Designing a minibinder against CD160

The target is the Ig-like V-type domain of human CD160, a receptor found on natural killer cells and some T cells. The site is a patch of strands and adjoining loops, formed mostly by residues near the two ends of the domain's sequence.

The target sequence: GCINITSSASQEGTRLNLICTVWHKKEEAEGFVVFLCKDRSGDCSPETSLKQLRLKRDPGIDGVGEISSQLMFTISQVTPLHSGTYQCCARSQKSGIRLQGHFFSILFT

The starting design, a 65-residue minibinder: MKRRIRRLLRRKGPYLIMIIDPSERLIRELRDIAKDYFTARGIEHRIEVRKLKDGSWRLIVERLQ

A model of the two together, with the target as the first chain:
């Protein structure tokens, strides 16, 4: 599946929230470990100091065959040290399949 | 900075670029560069500029496709 990245900025100045969401088919009941990497190569390695949330399984009540898992990363004050290109990634806990999301670039001058 | 944003814009989408700088003038120039790039190529996008509480300026450039 695709990893979608959304971001928001706090009205309190430089606070930034990044949300990584993993969507996968319902029949894939195994969980994903979602993480954020800062890596110019795009290898999703090594992982930065990130909070990881477990993949939440949606029971698919309305015929929707997808479930989601979310990881939120908060930068309370963006500084030049946070400059770089980030990528949300996920790894299946059982199959080892790696999913790579879209690049997110922060440039602070 | 203009060279850096142009390099980032040339990447395949989707992506998001966030730039924070004290200069409103620079942020507006970068916004225009991004807008011109996407418009010339028919690329779906969203661009936002905002002044932050500390007086700096933030540009968000999102390529949707």
């Amino acid at each position: 599946g695709c990893i979608n990245i959304t971001s928001s900025a706090s009205q309190e100045g430089t606070r930034l929230n990044l949300i990584c969401t993993v969507w996968h088919k319902k029949e894939e009941a195994e969980g994903f470990v979602v993480f954020l990497c800062k890596d110019r190569s795009g290898d999703c390695s090594p992982e930065t100091s990130l909070k990881q949330l477990r993949l939440k399984r949606d029971p698919g009540i309305d015929g929707v065959g997808e479930i989601s898992s979310q990881l939120m990363f908060t930068i309370s004050q963006v500084t030049p040290l946070h400059s770089g290109t980030y990528q949300c990634c996920a790894r299946s806990q059982k199959s080892g399949i790696r999913l790579q999301g879209h690049f997110f670039s922060i440039l602070f001058t | 900075m203009k060279r850096r944003i142009r390099r980032l814009l040339r990447r395949k989408g989707p992506y998001l670029i966030m730039i924070i700088d004290p200069s409103e003038r620079l942020i507006r120039e970068l916004r225009d560069i991004a807008k011109d790039y996407f418009t010339a190529r028919g690329i779906e996008h969203r661009i936002e500029v905002r002044k932050l509480k500390d007086g700096s300026w933030r540009l968000i450039v999102e390529r949707l496709q």

Every structure here is a computed model, and every binding outcome is a prediction drawn from those models rather than a measurement. Each step makes one or two substitutions in the current lead, the best design so far, and is judged against it. The first lead is the starting design, which the models cannot place on CD160 with confidence.

1. Does binding survive M to Q at position 1 and I to V at position 20 intact? The first sits at the binder's tip and the second in its first strand, neither with a reliable contact. Predicted binding, such as it is, stays about the same. The variant has no settled position on the target either, so the starting design stays.

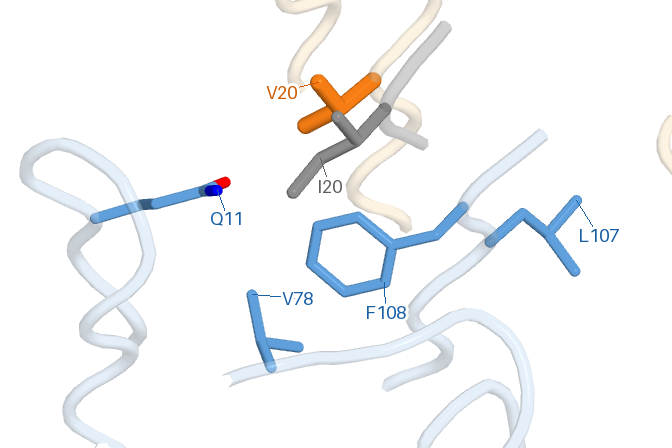
I to V at position 20 near target Q11, V78, L107 and F108, with the old side chain in gray, the new one in orange and target residues in blue. These views use one predicted model apiece and draw its polar contacts as dashes; some don't hold up in repeat predictions, and the text doesn't count them.

2. What's the binding outcome of I to S at position 17 and M to I at position 18, two first-strand residues with no dependable partners? No meaningful shift is predicted: the variant fares as poorly as the current lead. Its placement is still uncertain, leaving no contacts to interpret, and both substitutions are dropped.

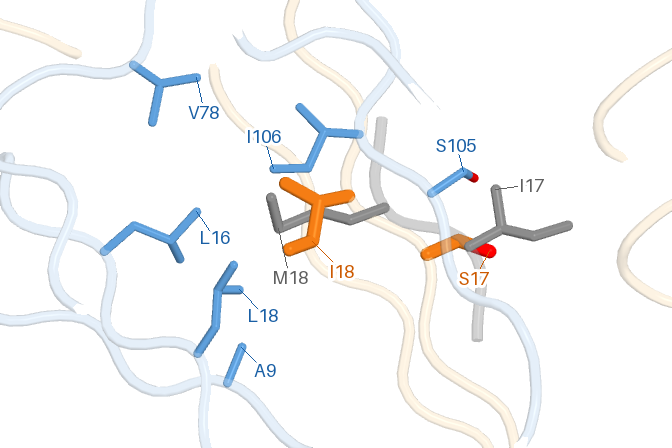
I to S at position 17 and M to I at position 18, with target A9, L16, S105 and I106.

3. If I to F at position 19 were adopted, putting an aromatic ring at a strand position with no established contact, would it be worth keeping? Not especially; predicted binding remains just as poor. Extra hydrophobic bulk does not settle the binder onto the target.

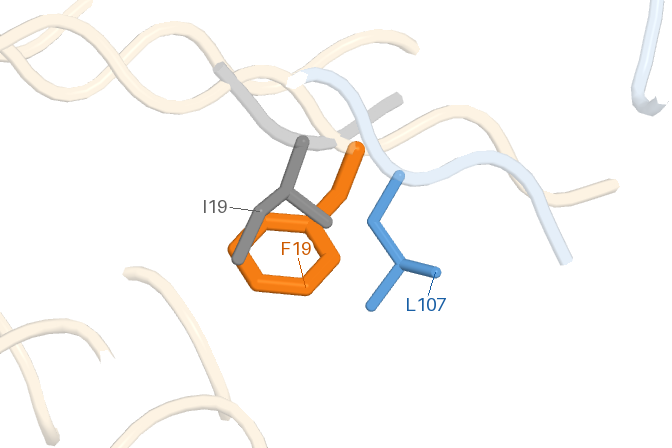
I to F at position 19, with target L107.

4. Does D to N at position 54, which removes a negative charge from a binder loop with no known partner, leave affinity intact? Yes, expected affinity is as poor as before. The models still find no convincing arrangement, and the current lead is unchanged.

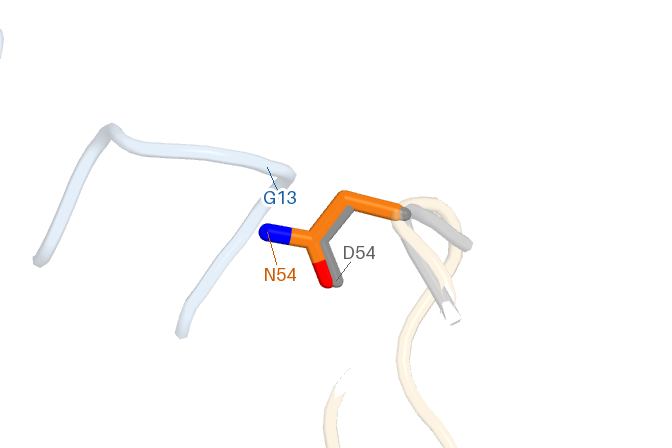
D to N at position 54 beside target G13, with the old binder laid onto the new pose.

5. Does binding survive I to V at position 19 and D to S at position 21, both in the still unplaced first strand? Yes, and it is predicted to improve, making this the current lead. The binder now has a defined position, with its V19 against target L107 and its S21 hydrogen bonded to target T109. A smaller hydrophobic side chain may fit better at 19, and a neutral hydroxyl is generally easier to bury than aspartate's charge. The substitutions arrive together, so neither can claim the credit.

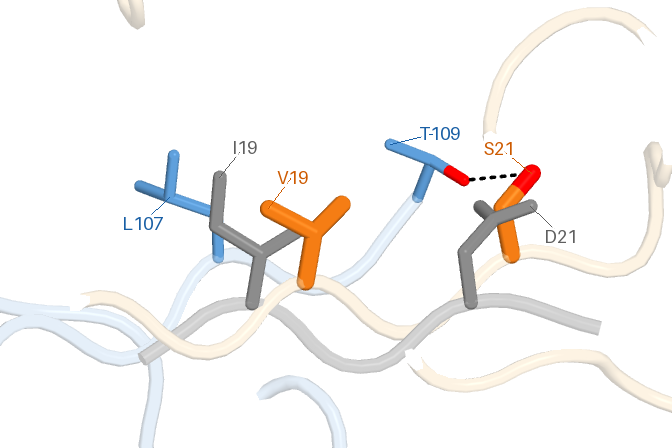
I to V at position 19 and D to S at position 21, with target L107 and T109.

6. What's the binding outcome of R to P at position 4, where the arginine reaches from the first helix to rest on target L107? A predicted reduction. Proline makes no lasting contact with the target. Binder Y15 now leans on target F103, while binder R7 comes close to the similarly charged target R40. Proline lacks a backbone amide hydrogen and may distort the helix, so the loss could be partly structural. The arginine stays.

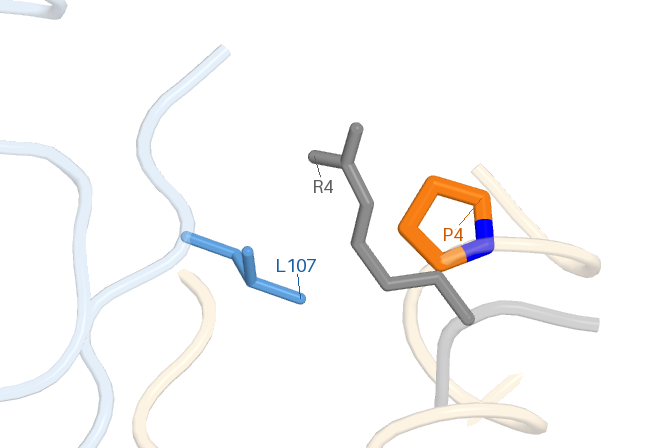
R to P at position 4, with target L107.

7. Binder R11, in a loop, grazes target T85, F103 and S105, and binder Y15, in the first strand, just brushes that same F103. If R to M at position 11 and Y to F at position 15 were adopted, would they be worth keeping? No, modeled binding declines. Both new side chains settle against target F103, and binder K53 gains a salt bridge with target E12. These look like useful contacts and do not explain the decline, which cannot be pinned on either substitution.

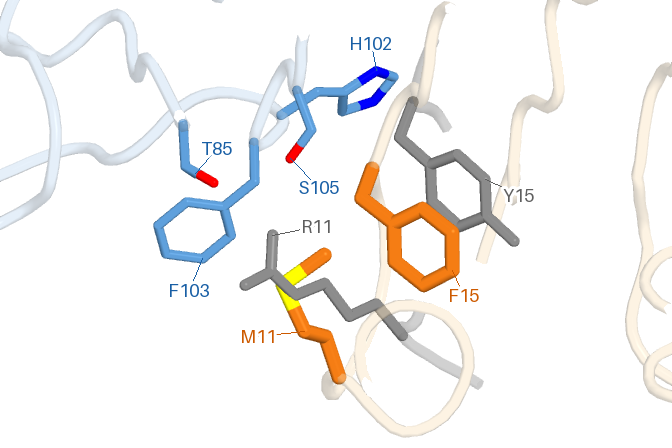
R to M at position 11 and Y to F at position 15, with target T85, H102, F103 and S105.

8. In the current lead, loop residue D54 has no consistent contact with CD160. Does D to N at position 54 leave affinity unchanged in this setting? No, predicted affinity actually increases, and the variant becomes the current lead. Binder N54 lies against target G13. That glycine neighbors the acidic target E12, so a neutral amide may approach more comfortably than a carboxylate. The same substitution does nothing in step 4, plausibly because it helps only once the binder is seated.

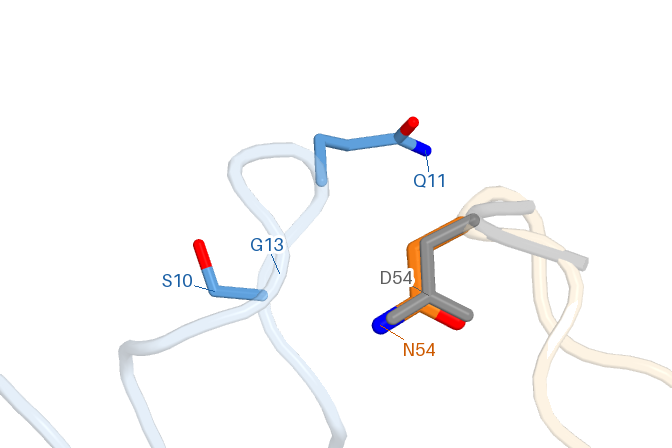
D to N at position 54 with target S10, Q11 and G13, the old binder laid onto the new pose.

9. Does binding survive R to K at position 4 intact, given the arginine's contact with target L107? Yes, it is predicted to stay about the same. Lysine keeps that contact, though it and binder R7 and R11 now sit near the positive target R40. Binder R11 also hydrogen bonds to that residue's backbone. One long, positive, helix-friendly side chain seems able to replace another, but with no gain the current lead stands.

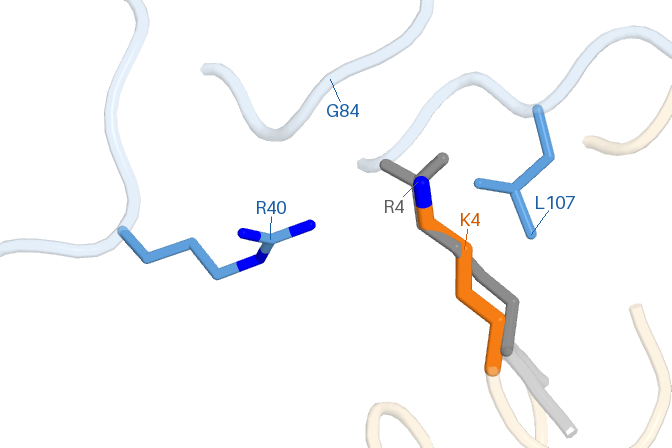
R to K at position 4, with target R40, G84 and L107.

10. What's the binding outcome of R to V at position 4, trading the arginine on target L107 for a short hydrophobic residue? A reduction, the models say, so it is set aside. Valine still touches that leucine, binder M18 and I20 gain contacts with target S7 and L16 respectively, and binder R7 nears the like charge of target R40. Valine, like proline, is uncharged and suits a helix less well than arginine or lysine. Either property could account for the loss.

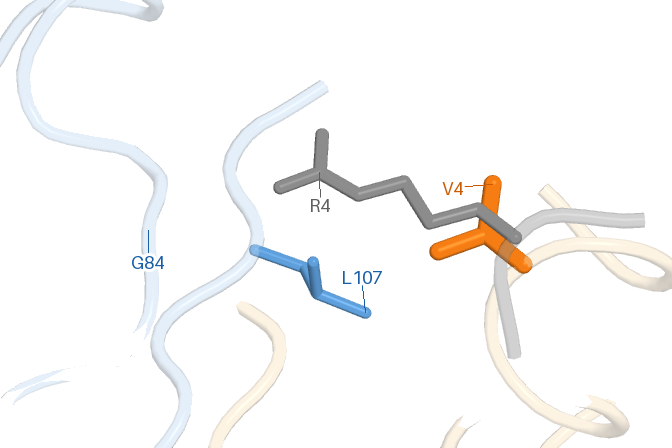
R to V at position 4, with target G84 and L107.

11. Binder L16, in the first strand, forms backbone hydrogen bonds with target F103 and S105 and rests on target F104, while the binder's loop residue K53 has no regular partner. If L to Y at position 16 and K to Q at position 53 were adopted, would they be worth keeping? Not especially; predicted binding barely changes. Tyrosine preserves the leucine's interactions, touches target A9 and hydrogen bonds to its backbone, while the glutamine stays free. Binder R11 meets target F103, and binder M18 shifts from target F104 to Q11. Gains and losses may simply cancel.

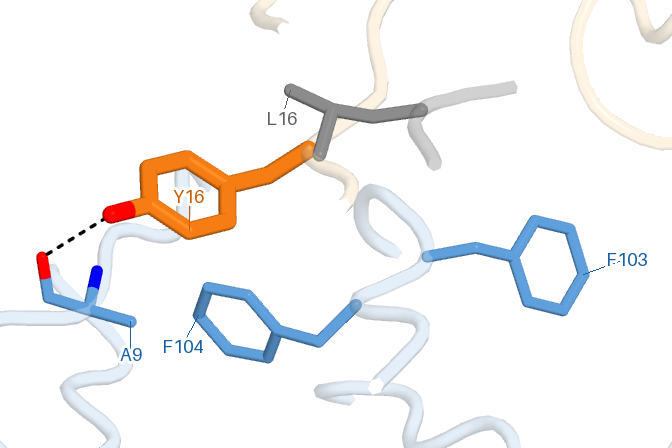
L to Y at position 16, with target A9, F103 and F104.

12. Do R to K at position 4 and D to S at position 36 leave affinity intact? The arginine touches target L107, whereas the aspartate, in the second helix, has no stable target contact. No, computed affinity drops slightly, and the pair is not kept. Lysine holds the leucine contact and serine gains none. Binder L8 reaches target S105, and binder I20 and L52 reach target Q11, but binder M18 leaves target F104. Since lysine alone is neutral in step 9, the serine or the combination is the likelier cause, perhaps through a less stable helix.

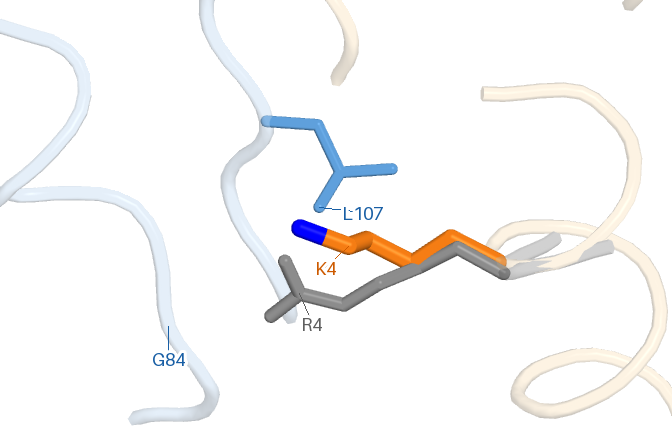
R to K at position 4, with target G84 and L107.

13. Does binding survive P to T at position 22, a loop residue that only skims target T109? Yes, essentially intact in the prediction. Threonine's touch is just as light, suggesting that this position lies at the margin of the interface. Binder L52 meets target E12, and binder R11 hydrogen bonds to the backbone of target R40, whose positive charge is now near that of binder R4. The current lead keeps its proline.

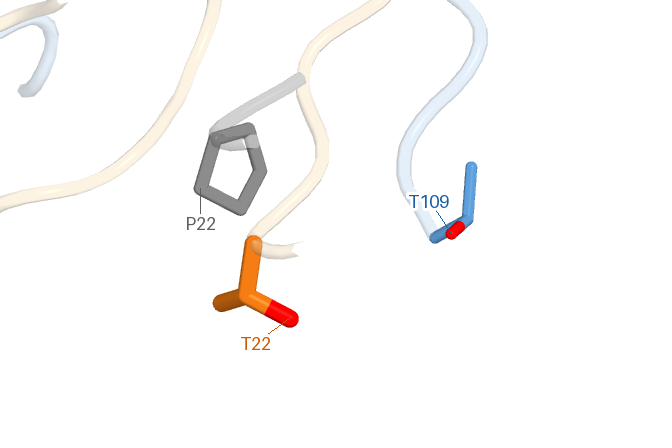
P to T at position 22, with target T109.

14. Binder I20 now pairs its backbone with target L107 and T109 and lies against target F108. What's the binding outcome of I to V at position 20? No meaningful shift is expected, so isoleucine stays. Valine retains those interactions and adds target Q11. Binder L8 moves from target L107 to S105 and binder R11 gains target F103, while binder M1 and M18 lose target T109 and F104 respectively. Both isoleucine and valine are branched, hydrophobic and at home in strands, which probably makes them interchangeable here.

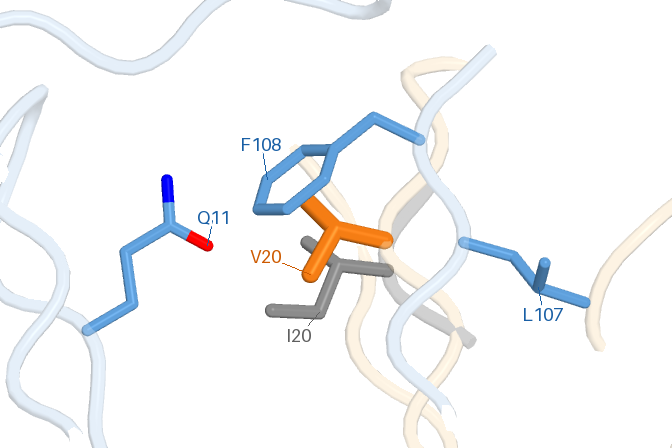
I to V at position 20, with target Q11, L107 and F108.

15. If I to Q at position 17 were adopted, replacing a first-strand side chain that sits against target S105, would it be worth keeping? No, predicted binding declines sharply. Glutamine still touches that serine and hydrogen bonds to both its side chain and backbone. Binder K53 and N54 add hydrogen bonds to target Q11 and G13, and binder R58 meets target A9. However, binder L8 and V19 both lose target L107, and binder M18 loses target F104. The isoleucine probably supports hydrophobic packing that the new polar contacts cannot replace.

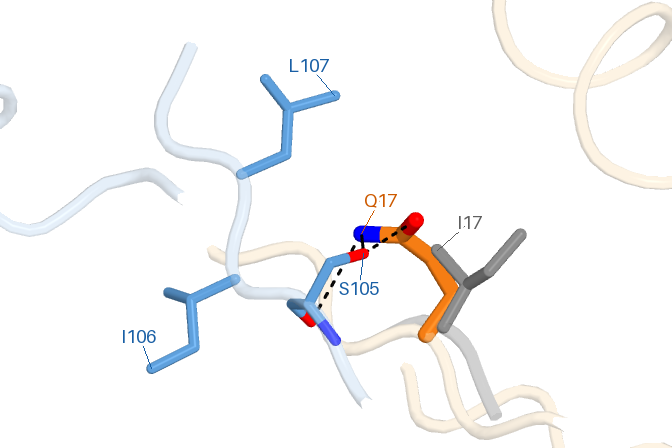
I to Q at position 17, with target S105, I106 and L107.

16. Does L to T at position 16 leave affinity unchanged, given that the leucine lies on target F104 and pairs its backbone with target F103 and S105? No, modeled affinity increases, and this becomes the current lead. Threonine makes the same contacts, so they do not explain the gain. Its strong preference for strands may help hold the backbone ready for pairing, though that is only an inference.

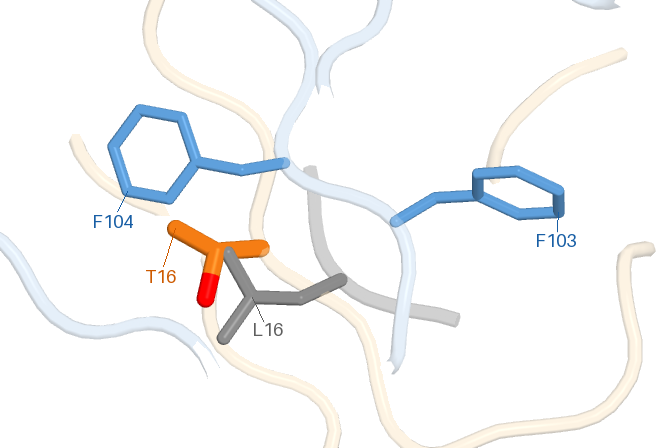
L to T at position 16, with target F103 and F104.

17. Does binding survive R to K at position 4 in this new lead, where the arginine still rests on target L107? Yes, predicted binding is intact, but no better, so arginine remains. This time lysine has no persistent target contact. Binder R11 gains a hydrogen bond to target S105, and binder L26 loses touch with target T109. This again suggests that charge or helix preference matters more at position 4 than the leucine contact.

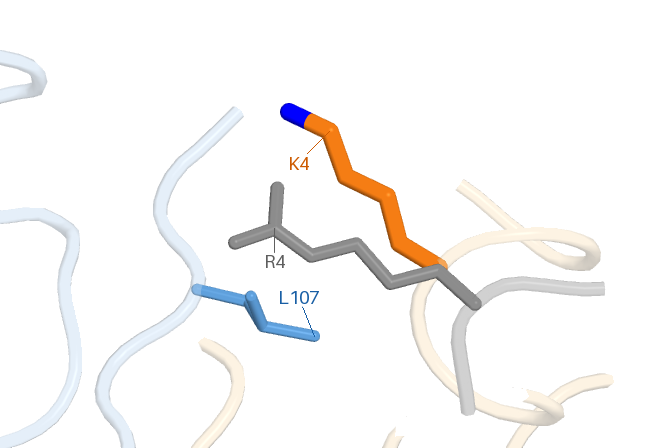
R to K at position 4, with target L107.

The best design overall is the lead from step 16. It carries L to T at position 16, I to V at position 19, D to S at position 21 and D to N at position 54. It is predicted to bind far better than the start, with moderate confidence in the modeled interface.

Its sequence: MKRRIRRLLRRKGPYTIMVISPSERLIRELRDIAKDYFTARGIEHRIEVRKLKNGSWRLIVERLQ

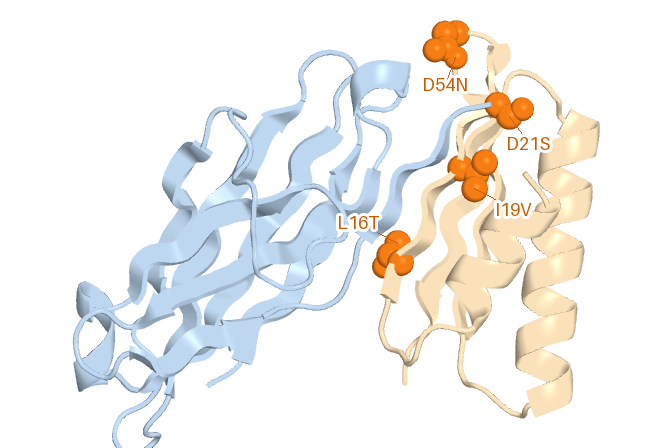
The whole final complex, with the target in pale blue, the binder in pale orange and the side chains that differ from the start as orange spheres.

What does CD160 want from a binder? The predictions favor a strand laid alongside its own, with the backbones of binder T16, M18 and I20 hydrogen bonded to target F103, S105, L107 and T109. Their side chains cover target F104, L16 and F108, while binder M1, R4, L8 and V19 gather around target L107. At one end, binder P14 and Y15 meet target H102 and F103, and at the other, binder S21 and L26 meet target T109. Binder L52 and K53 lie against the target loop from Q11 to G13.

For the binder's side chains, the predictions favor threonine at 16, hydrophobic isoleucine at 17, valine at 19 together with serine at 21, and isoleucine or valine at 20. They prefer arginine or lysine at 4 and, once the binder is seated, neutral asparagine over aspartate at 54. They argue against proline or valine at 4, against methionine at 11 combined with phenylalanine at 15, and most strongly against glutamine at 17, where extra hydrogen bonds come with a loss of hydrophobic packing.